# Editing a minibinder against a DUF1400 protein

The target is a DUF1400 domain-containing protein from Synechococcus elongatus.

Target sequence: MRRSLTAVLSGLAVLFASAIPGKAAETVTLIYGPWNRSIDVADLKHLAETGEARGFLGTILKLGNQDPQQLQRFLNLSFPFSLVQASDLLYSSLGTGLLDRAGTIVAPRVSNQDGRQALRAAILLSLSKDGQISPVELLENYPTNMRVNVDSLLGLIAQVGDLEALIRSLGSGGSN

Starting binder: DKKKYIKKLIMFLFDISYVFLFLAQLAFAFDGGDDDEFKKLKKAHKKHNKAMNDFLDDYDKEDD

Co-folded model of the target and the binder:
């Protein structure tokens, strides 16, 4: 048995993959305080495309007695945007503010400071391909391995009412 | 106009947030995470889903 050699080679492969900038996301890592867990983007993509859950993803869905088709539906829920209108929105002060907030939650594994830029790039890349954005497309087109701060995500929920009020304010005062 | 696209962006953000909360809740429980923290995740997931559904209802009314 060459288990220690296999473990070393596996560790080296992970180091090399994480050191290559611009490689498409292979994992999304969920962080909640001291806890973290990575889920393979390929398994999320496979579920989105086929309805089949495999690997660790399949295991937690099965043991949690969850319907994989429910997750499949949310992964595939698509939002059509005109690329020009989306670009105008995402570079506007409001869009930048939304992306700054989202970027504190969802960021490159190797950098906390590039979350806004990575999200904007992944959204625009997805729209340039087929005029739509969905969670599975965000995951596929994210420029690096993705990190999700679950603590920060829990904090965002309380602010959803503020976003709706801002949108109503813009609609009332806009001449456009 | 801008209001319509802002609402779509917010709906996309709600959708991706649902995915991450759902996965975090399941994976944390599988890893034997602390019961009190698991209850916080479960409560947050329910609150998020309520907020998402409330926003979706408002979105549909304003599109019409």
């Amino acid at each position: 048995m060459r288990r220690s050699l296999t473990a070393v080679l596996s560790g080296l492969a992970v180091l090399f993959a994480s050191a290559i900038p611009g490689k498409a996301a292979e994992t999304v890592t969920l962080i909640y305080g001291p806890w973290n867990r990575s889920i393979d983007v390929a398994d999320l993509k496979h579920l989105a495309e086929t309805g089949e859950a495999r690997g660790f993803l399949g295991t937690i869905l099965k043991l949690g007695n969850q319907d994989p088709q429910q997750l499949q539906r949310f992964l595939n829920l698509s939002f059509p945007f005109s690329l020009v209108q989306a670009s105008d929105l995402l570079y506007s002060s409001l869009g930048t503010g939304l992306l700054d907030r989202a970027g504190t939650i969802v960021a490159p594994r190797v950098s906390n400071q590039d979350g806004r830029q990575a999200l904007r790039a992944a959204i625009l890349l997805s729209l340039s391909k087929d005029g739509q954005i969905s969670p599975v497309e965000l995951l596929e087109n994210y420029p690096t391995n993705m990190r999700v701060n679950v603590d920060s995500l829990l904090g965002l929920i309380a602010q959803v009412g503020d976003l709706e009020a801002l949108i109503r304010s813009l609609g009332s005062g806009g001449s456009n | 106009d801008k209001k319509k696209y802002i609402k779509k962006l917010i709906m996309f953000l709600f959708d991706i947030s649902y995915v991450f909360l759902f996965l975090a809740q399941l994976a944390f429980a599988f890893d034997g995470g602390d019961d009190d923290e698991f209850k916080k995740l479960k409560k947050a997931h329910k609150k998020h889903n309520k907020a998402m559904n409330d926003f979706l209802d408002d979105y549909d009314k304003e599109d019409d």

Every structure and outcome here reflects a computed prediction of the interface rather than a laboratory measurement.

## The binder's first helix and its neighbors

What happens when the starting binder receives Y5T, I6L, I16F and F30A, all in helix 1?

Result: Predicted affinity rises, and this candidate becomes the baseline. F16 keeps isoleucine's contacts with target P135 and L138 and adds V106, L139 and M146, suggesting that the ring fills a hydrophobic pocket more completely. T5 trades target Q85 for L89, L6 trades I167 for L170, and A30 retains only I60 of its former partners. No single edit can be credited.

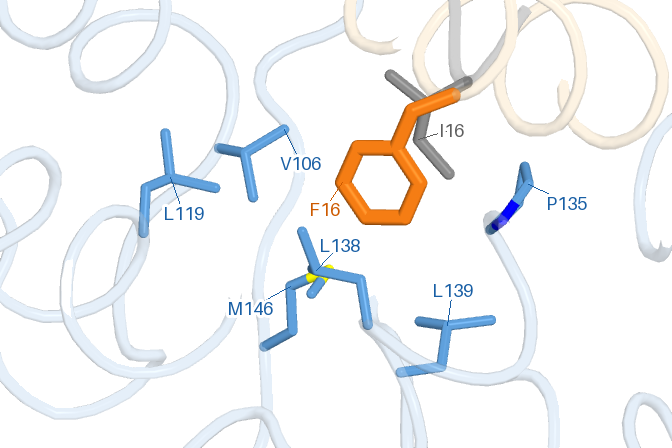
Binder edit I16F near target V106, P135, L138, L139 and M146, with the old side chain gray, the new one orange and target residues blue. These views use one predicted model apiece and draw its polar contacts as dashes; some don't hold up in repeat predictions, and the text doesn't count them.

How does the baseline respond to D15V and V19I in helix 1, with H48N and F55V in helix 2?

Result: The combination is predicted to be neutral, so the baseline stays. I19 meets the same target residues as valine (L71, F74, L75 and P135), and N48 still touches target I157. V15 removes a charge from nonpolar surroundings but keeps only target L77, while V55 loses E164 and I167. Gains and losses may cancel.

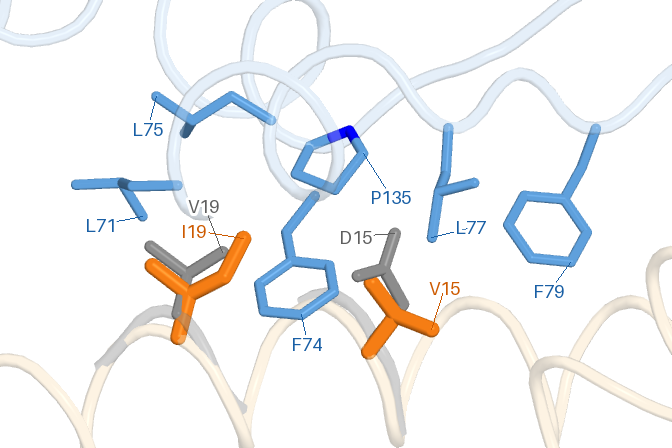
Binder edits V19I and D15V beside target L71, F74, L75, L77, F79 and P135.

What do K3Q, S17I and L26F do to helix 1?

Result: Predicted affinity falls sharply. Q3 loses target L170, and F26 exchanges L61 for G64. Where serine only grazed the target, I17 presses against I105 and L153. Binder D31 also loses its hydrogen bond to target W35, so the larger side chains may be shifting the helix.

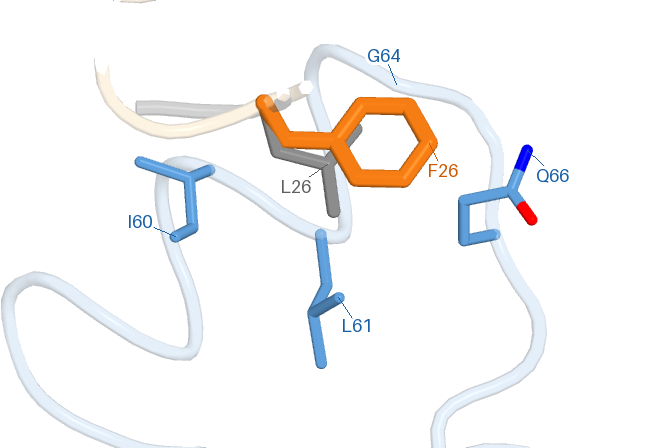
Binder edit L26F among target I60, L61, G64 and Q66.

How does a candidate with K4E, A24V and D31W in helix 1 and N53D in helix 2 fare?

Result: It ranks much worse. Binder D31 forms a hydrogen bond with target W35 and a salt bridge with R37. Tryptophan lies against target R37 and F56 but replaces neither bond, a plausible cost. V24 adds target L30 to its V150 contact, while positions 4 and 53 lose only glancing contacts.

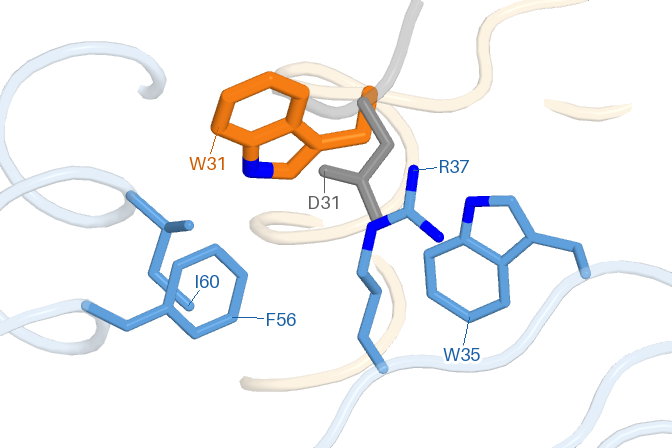
Binder edit D31W near target W35, R37, F56 and I60.

What follows from S17D in helix 1, together with K40R and K47P in helix 2?

Result: These edits are predicted to diminish binding greatly, although R40 gains a hydrogen bond to target Y32 and a salt bridge with D151. D17 puts a charge against hydrophobic target L153. P47 loses target I157 and only brushes V160, and proline tends to disrupt helices. Either could outweigh the new bonds.

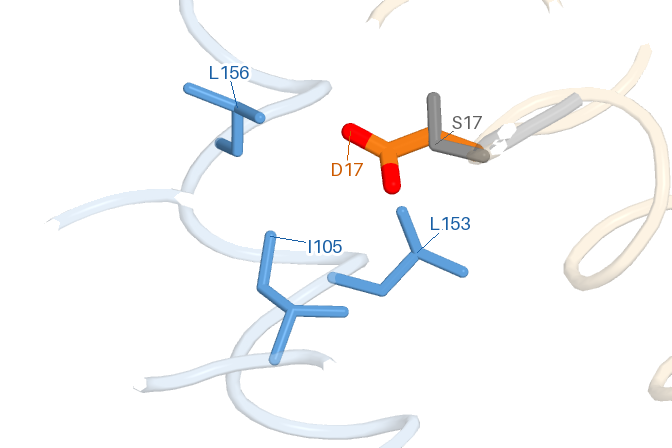
Binder edit S17D beside target I105, L153 and L156.

Where do D15V, Y18A and H48N leave the design?

Result: The candidate ranks worse. Alanine at helix 1 position 18 gives up tyrosine's hydrogen bond to target Q70 and its contact with F74. V15 exchanges target F74 for F79, and N48 keeps I157. Both D15V and H48N appeared in a neutral candidate, which casts suspicion on Y18A without isolating it.

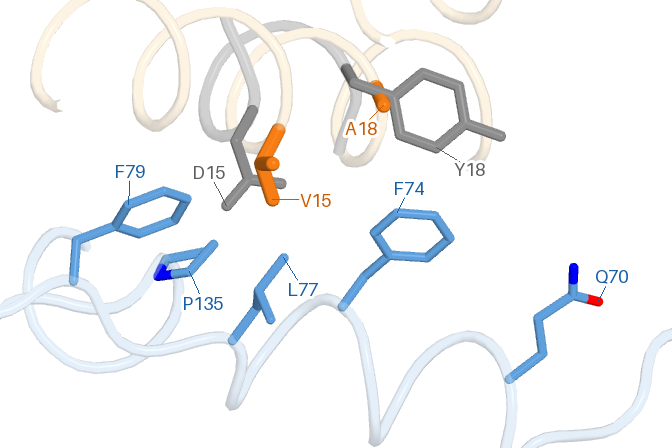
Binder edits D15V and Y18A near target Q70, F74, L77, F79 and P135.

## Around target L89 and F79

What is the effect of K3I, T5F and S17Y in helix 1, plus E37L in helix 2?

Result: Predicted affinity drops steeply. Y17 reaches target A102, I105, V106, L153 and L156 and hydrogen-bonds to the A102 backbone, yet so large a ring may crowd a site that suits serine. I3 loses target L170, and F5 trades L89 for Q85 and A86. Binder L37 still touches target Y32 but lacks glutamate's hydrogen bond to it.

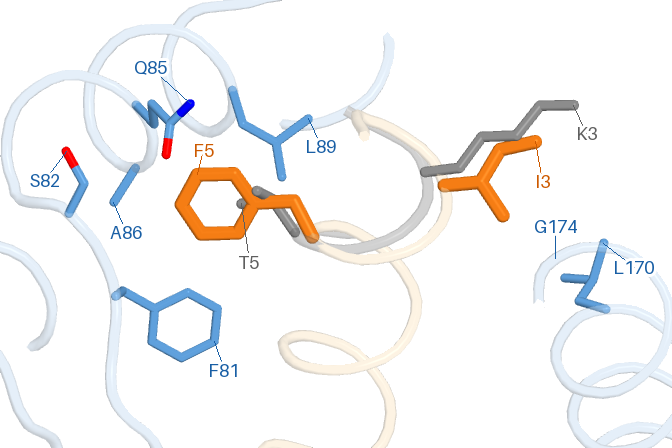
Binder edits T5F and K3I with target F81, Q85, A86, L89 and L170.

How do L6F and F12M in helix 1 and Y59I in helix 2 compare with the baseline?

Result: Together they are predicted to be deleterious. F6 adds target L98, L166 and I167, but binder I10 and F14 both lose L163. M12 holds target F79 and I133 while giving up S134, P135 and L138, perhaps because a slender methionine covers less than a ring. I59 loses only faint contacts.

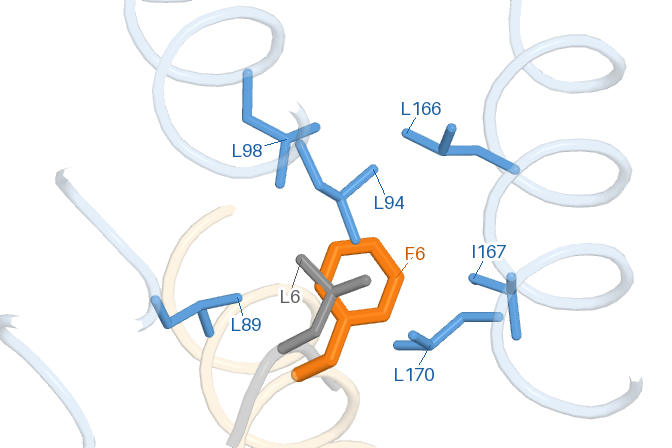
Binder edit L6F among target L89, L94, L98, L166, I167 and L170.

What comes of combining D15V, S17A and Y59F?

Result: Predicted affinity is essentially unchanged, and the baseline is kept. V15 touches target L77 and F79 in place of F74, L77 and P135. A17 skims target L153, and binder F59 skims F79. Alanine's tolerance at 17, where isoleucine, aspartate and tyrosine accompanied large drops, suggests a preference for a small, uncharged residue.

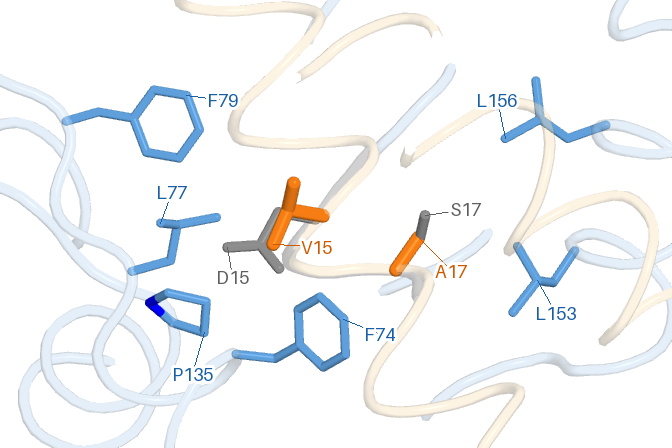
Binder edits D15V and S17A near target F74, L77, F79, P135, L153 and L156.

What happens with K2M, M11I and D15V, all in helix 1?

Result: The set is predicted to boost binding, and it is carried forward as the new baseline. M2 reaches target L89, where lysine had no lasting contact. I11 keeps methionine's contact with target F79, while V15 only grazes L77, F79 and P135. Nonpolar side chains plausibly suit these hydrophobic patches. Earlier candidates containing D15V showed no gain, so K2M, M11I or the combination probably matters.

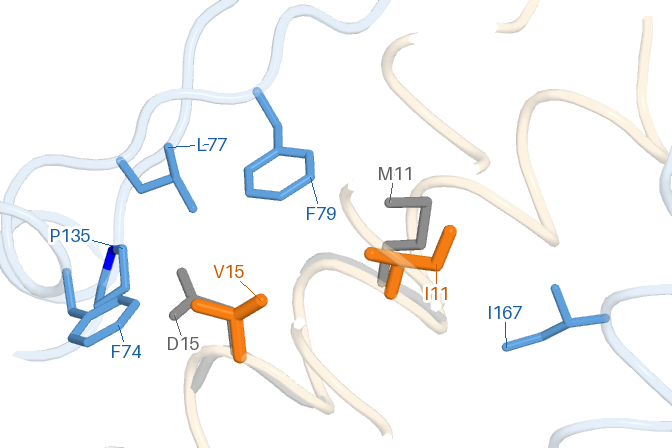
Binder edits D15V and M11I with target F74, L77, F79, P135 and I167.

## The target's strands and flanking helices

How does this baseline respond to V19I and F20I in helix 1 and E37Q in helix 2?

Result: Predicted affinity falls a long way. Binder F20 spans target V28, L30, L139, M146 and V148, mostly strand residues, whereas isoleucine reaches only V148 and L153. I19 leaves target L71 for F74 and P135, and binder Q37 bonds to target Y32 through its backbone. V19I was tolerated in an earlier combination, making the lost ring or E37Q the likelier cause.

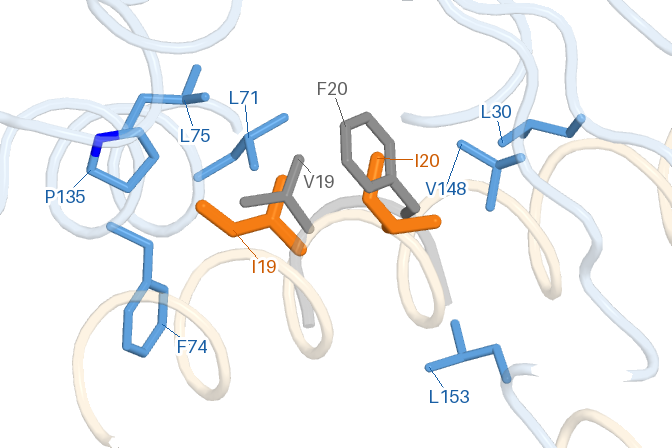
Binder edits F20I and V19I among target L30, L71, F74, L75, P135, V148 and L153.

What do L6V, I11A and A30F in helix 1 do alongside L41M in helix 2?

Result: This candidate ranks far worse. Binder F30 recovers its original contacts with target F56, T59, I60 and L63, and A11 still touches F79. V6 exchanges target L170 for L94, and M41 loses L154. Shortening positions 6 and 11 may loosen the fit, but the contacts do not single out a cause.

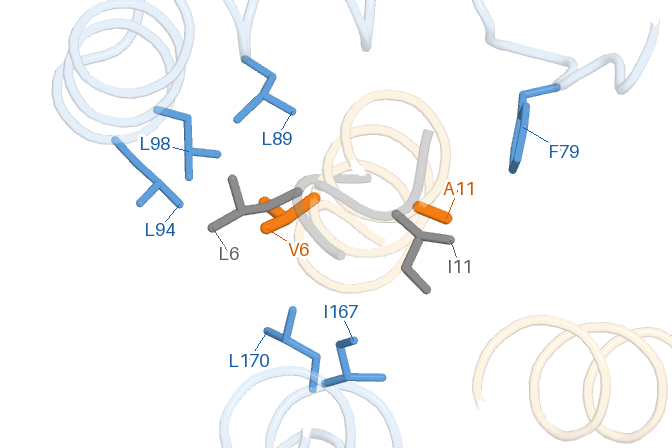
Binder edits L6V and I11A near target F79, L89, L94, L98, I167 and L170.

How does helix 1 fare with K3M, K7I, I10H and A27F?

Result: The edits are predicted to be strongly deleterious. Binder I10 nestles among target L98, L163, L166 and I167, while the more polar histidine merely brushes L170. M3 loses target L170, and I7 loses I167. F27 adds target R37, I39 and L57 but leaves W35. Both the vacated hydrophobic site and added bulk at 27 could contribute.

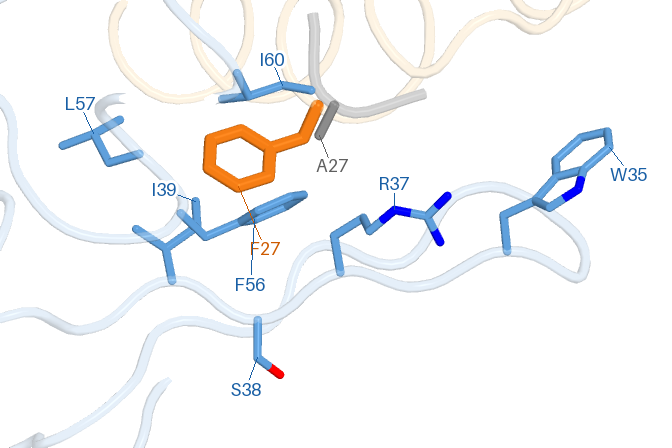
Binder edit A27F with target W35, R37, I39, F56, L57 and I60.

What follows from D34S in the connecting loop, with E37Q and H48N in helix 2?

Result: Predicted affinity falls markedly. Binder position 34 has no stable target contact before or after, and N48 keeps target I157. Binder Q37 still hydrogen-bonds to target Y32, now through backbone atoms on each side. Two negative charges are gone, but these modest contact changes do not explain the size of the drop.

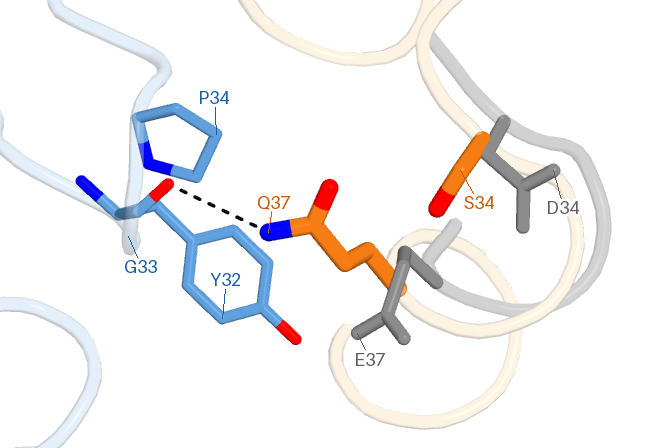
Binder edits E37Q and D34S beside target Y32, G33 and P34.

## Target L98 and the stretch from L156 to L170

Where does a candidate with L9V and L13N in helix 1 and K40R and F55V in helix 2 rank?

Result: It ranks worse. Both leucines touch target L98, and neither the shorter valine nor the polar asparagine does, which may leave that hydrophobic residue poorly covered. V55 keeps target I167 but loses L163 and E164. R40 again hydrogen-bonds to target Y32, without rescuing the combination.

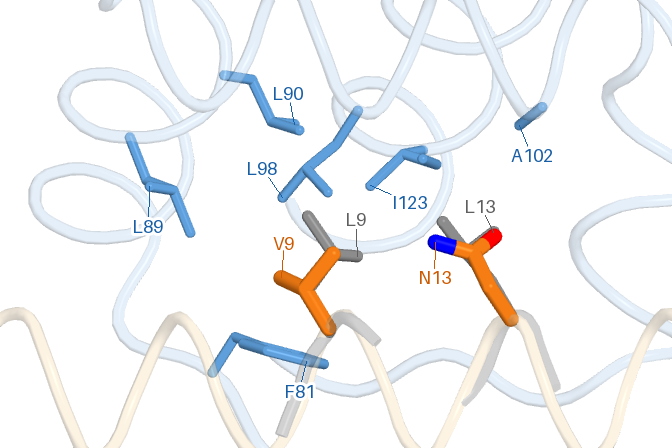
Binder edits L9V and L13N near target F81, L89, L90, L98, A102 and I123.

What is the effect of L6F, F14M and H48N?

Result: They are predicted to diminish binding substantially. Binder F14 in helix 1 covers target L156, I157, V160 and L163, whereas methionine keeps only L163 and picks up L166 and I167. F6 trades target L170 for L94 and L98, and N48 moves from I157 to L163. The pattern suggests that this stretch of the target sits differently against the binder.

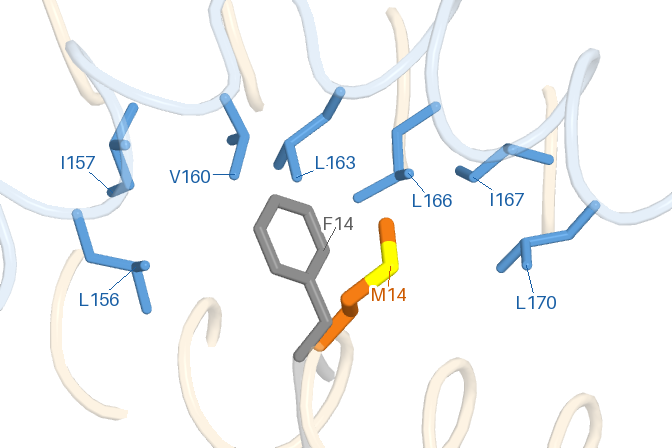
Binder edit F14M along target L156, I157, V160, L163, L166, I167 and L170.

## What this target wants from a binder

The best design carries K2M, Y5T, I6L, M11I, D15V, I16F and F30A. It ranks better than the start, and its interface is predicted with confidence.

Final sequence: DMKKTLKKLIIFLFVFSYVFLFLAQLAFAADGGDDDEFKKLKKAHKKHNKAMNDFLDDYDKEDD

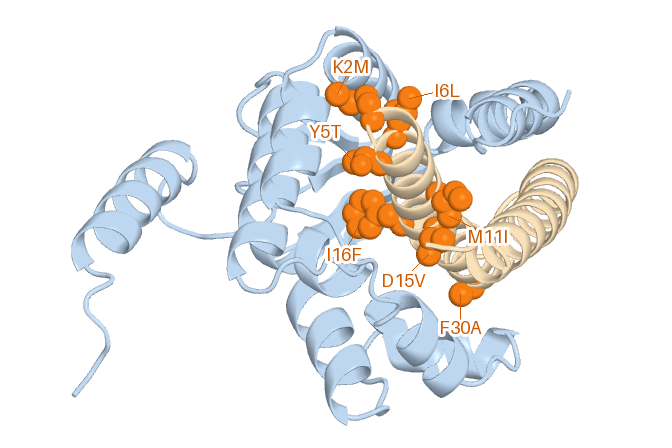
The whole final complex, with the target pale blue, the binder pale orange and side chains that differ from the start as orange spheres.

The predictions favor a largely hydrophobic helix 1, though every preference is inferred from combined edits. Phenylalanines at binder positions 12, 14, 16 and 20 carry much of the interface: F12 and F16 around target P135 and L138, F14 against L156 to L163, and F20 on the strands. Medium aliphatic residues suit binder positions 6, 9, 10 and 13, near target L89, L98 and L170. The best design also places M2 by target L89, and I11 and V15 by F79.

Small residues appear preferable at binder positions 17, 24, 27 and 30. The polar residues worth keeping are binder D31, paired with target W35 and R37, and binder E37, paired with target Y32. The predictions also favor retaining binder K3 by target L170 and Y18 by F74.

They argue against bulk or charge at binder position 17, polar residues at 10 and 13, proline within helix 2, and replacing the four central phenylalanines. Extra contacts alone are a poor guide, since larger side chains often touch more of the target in candidates whose predicted affinity falls.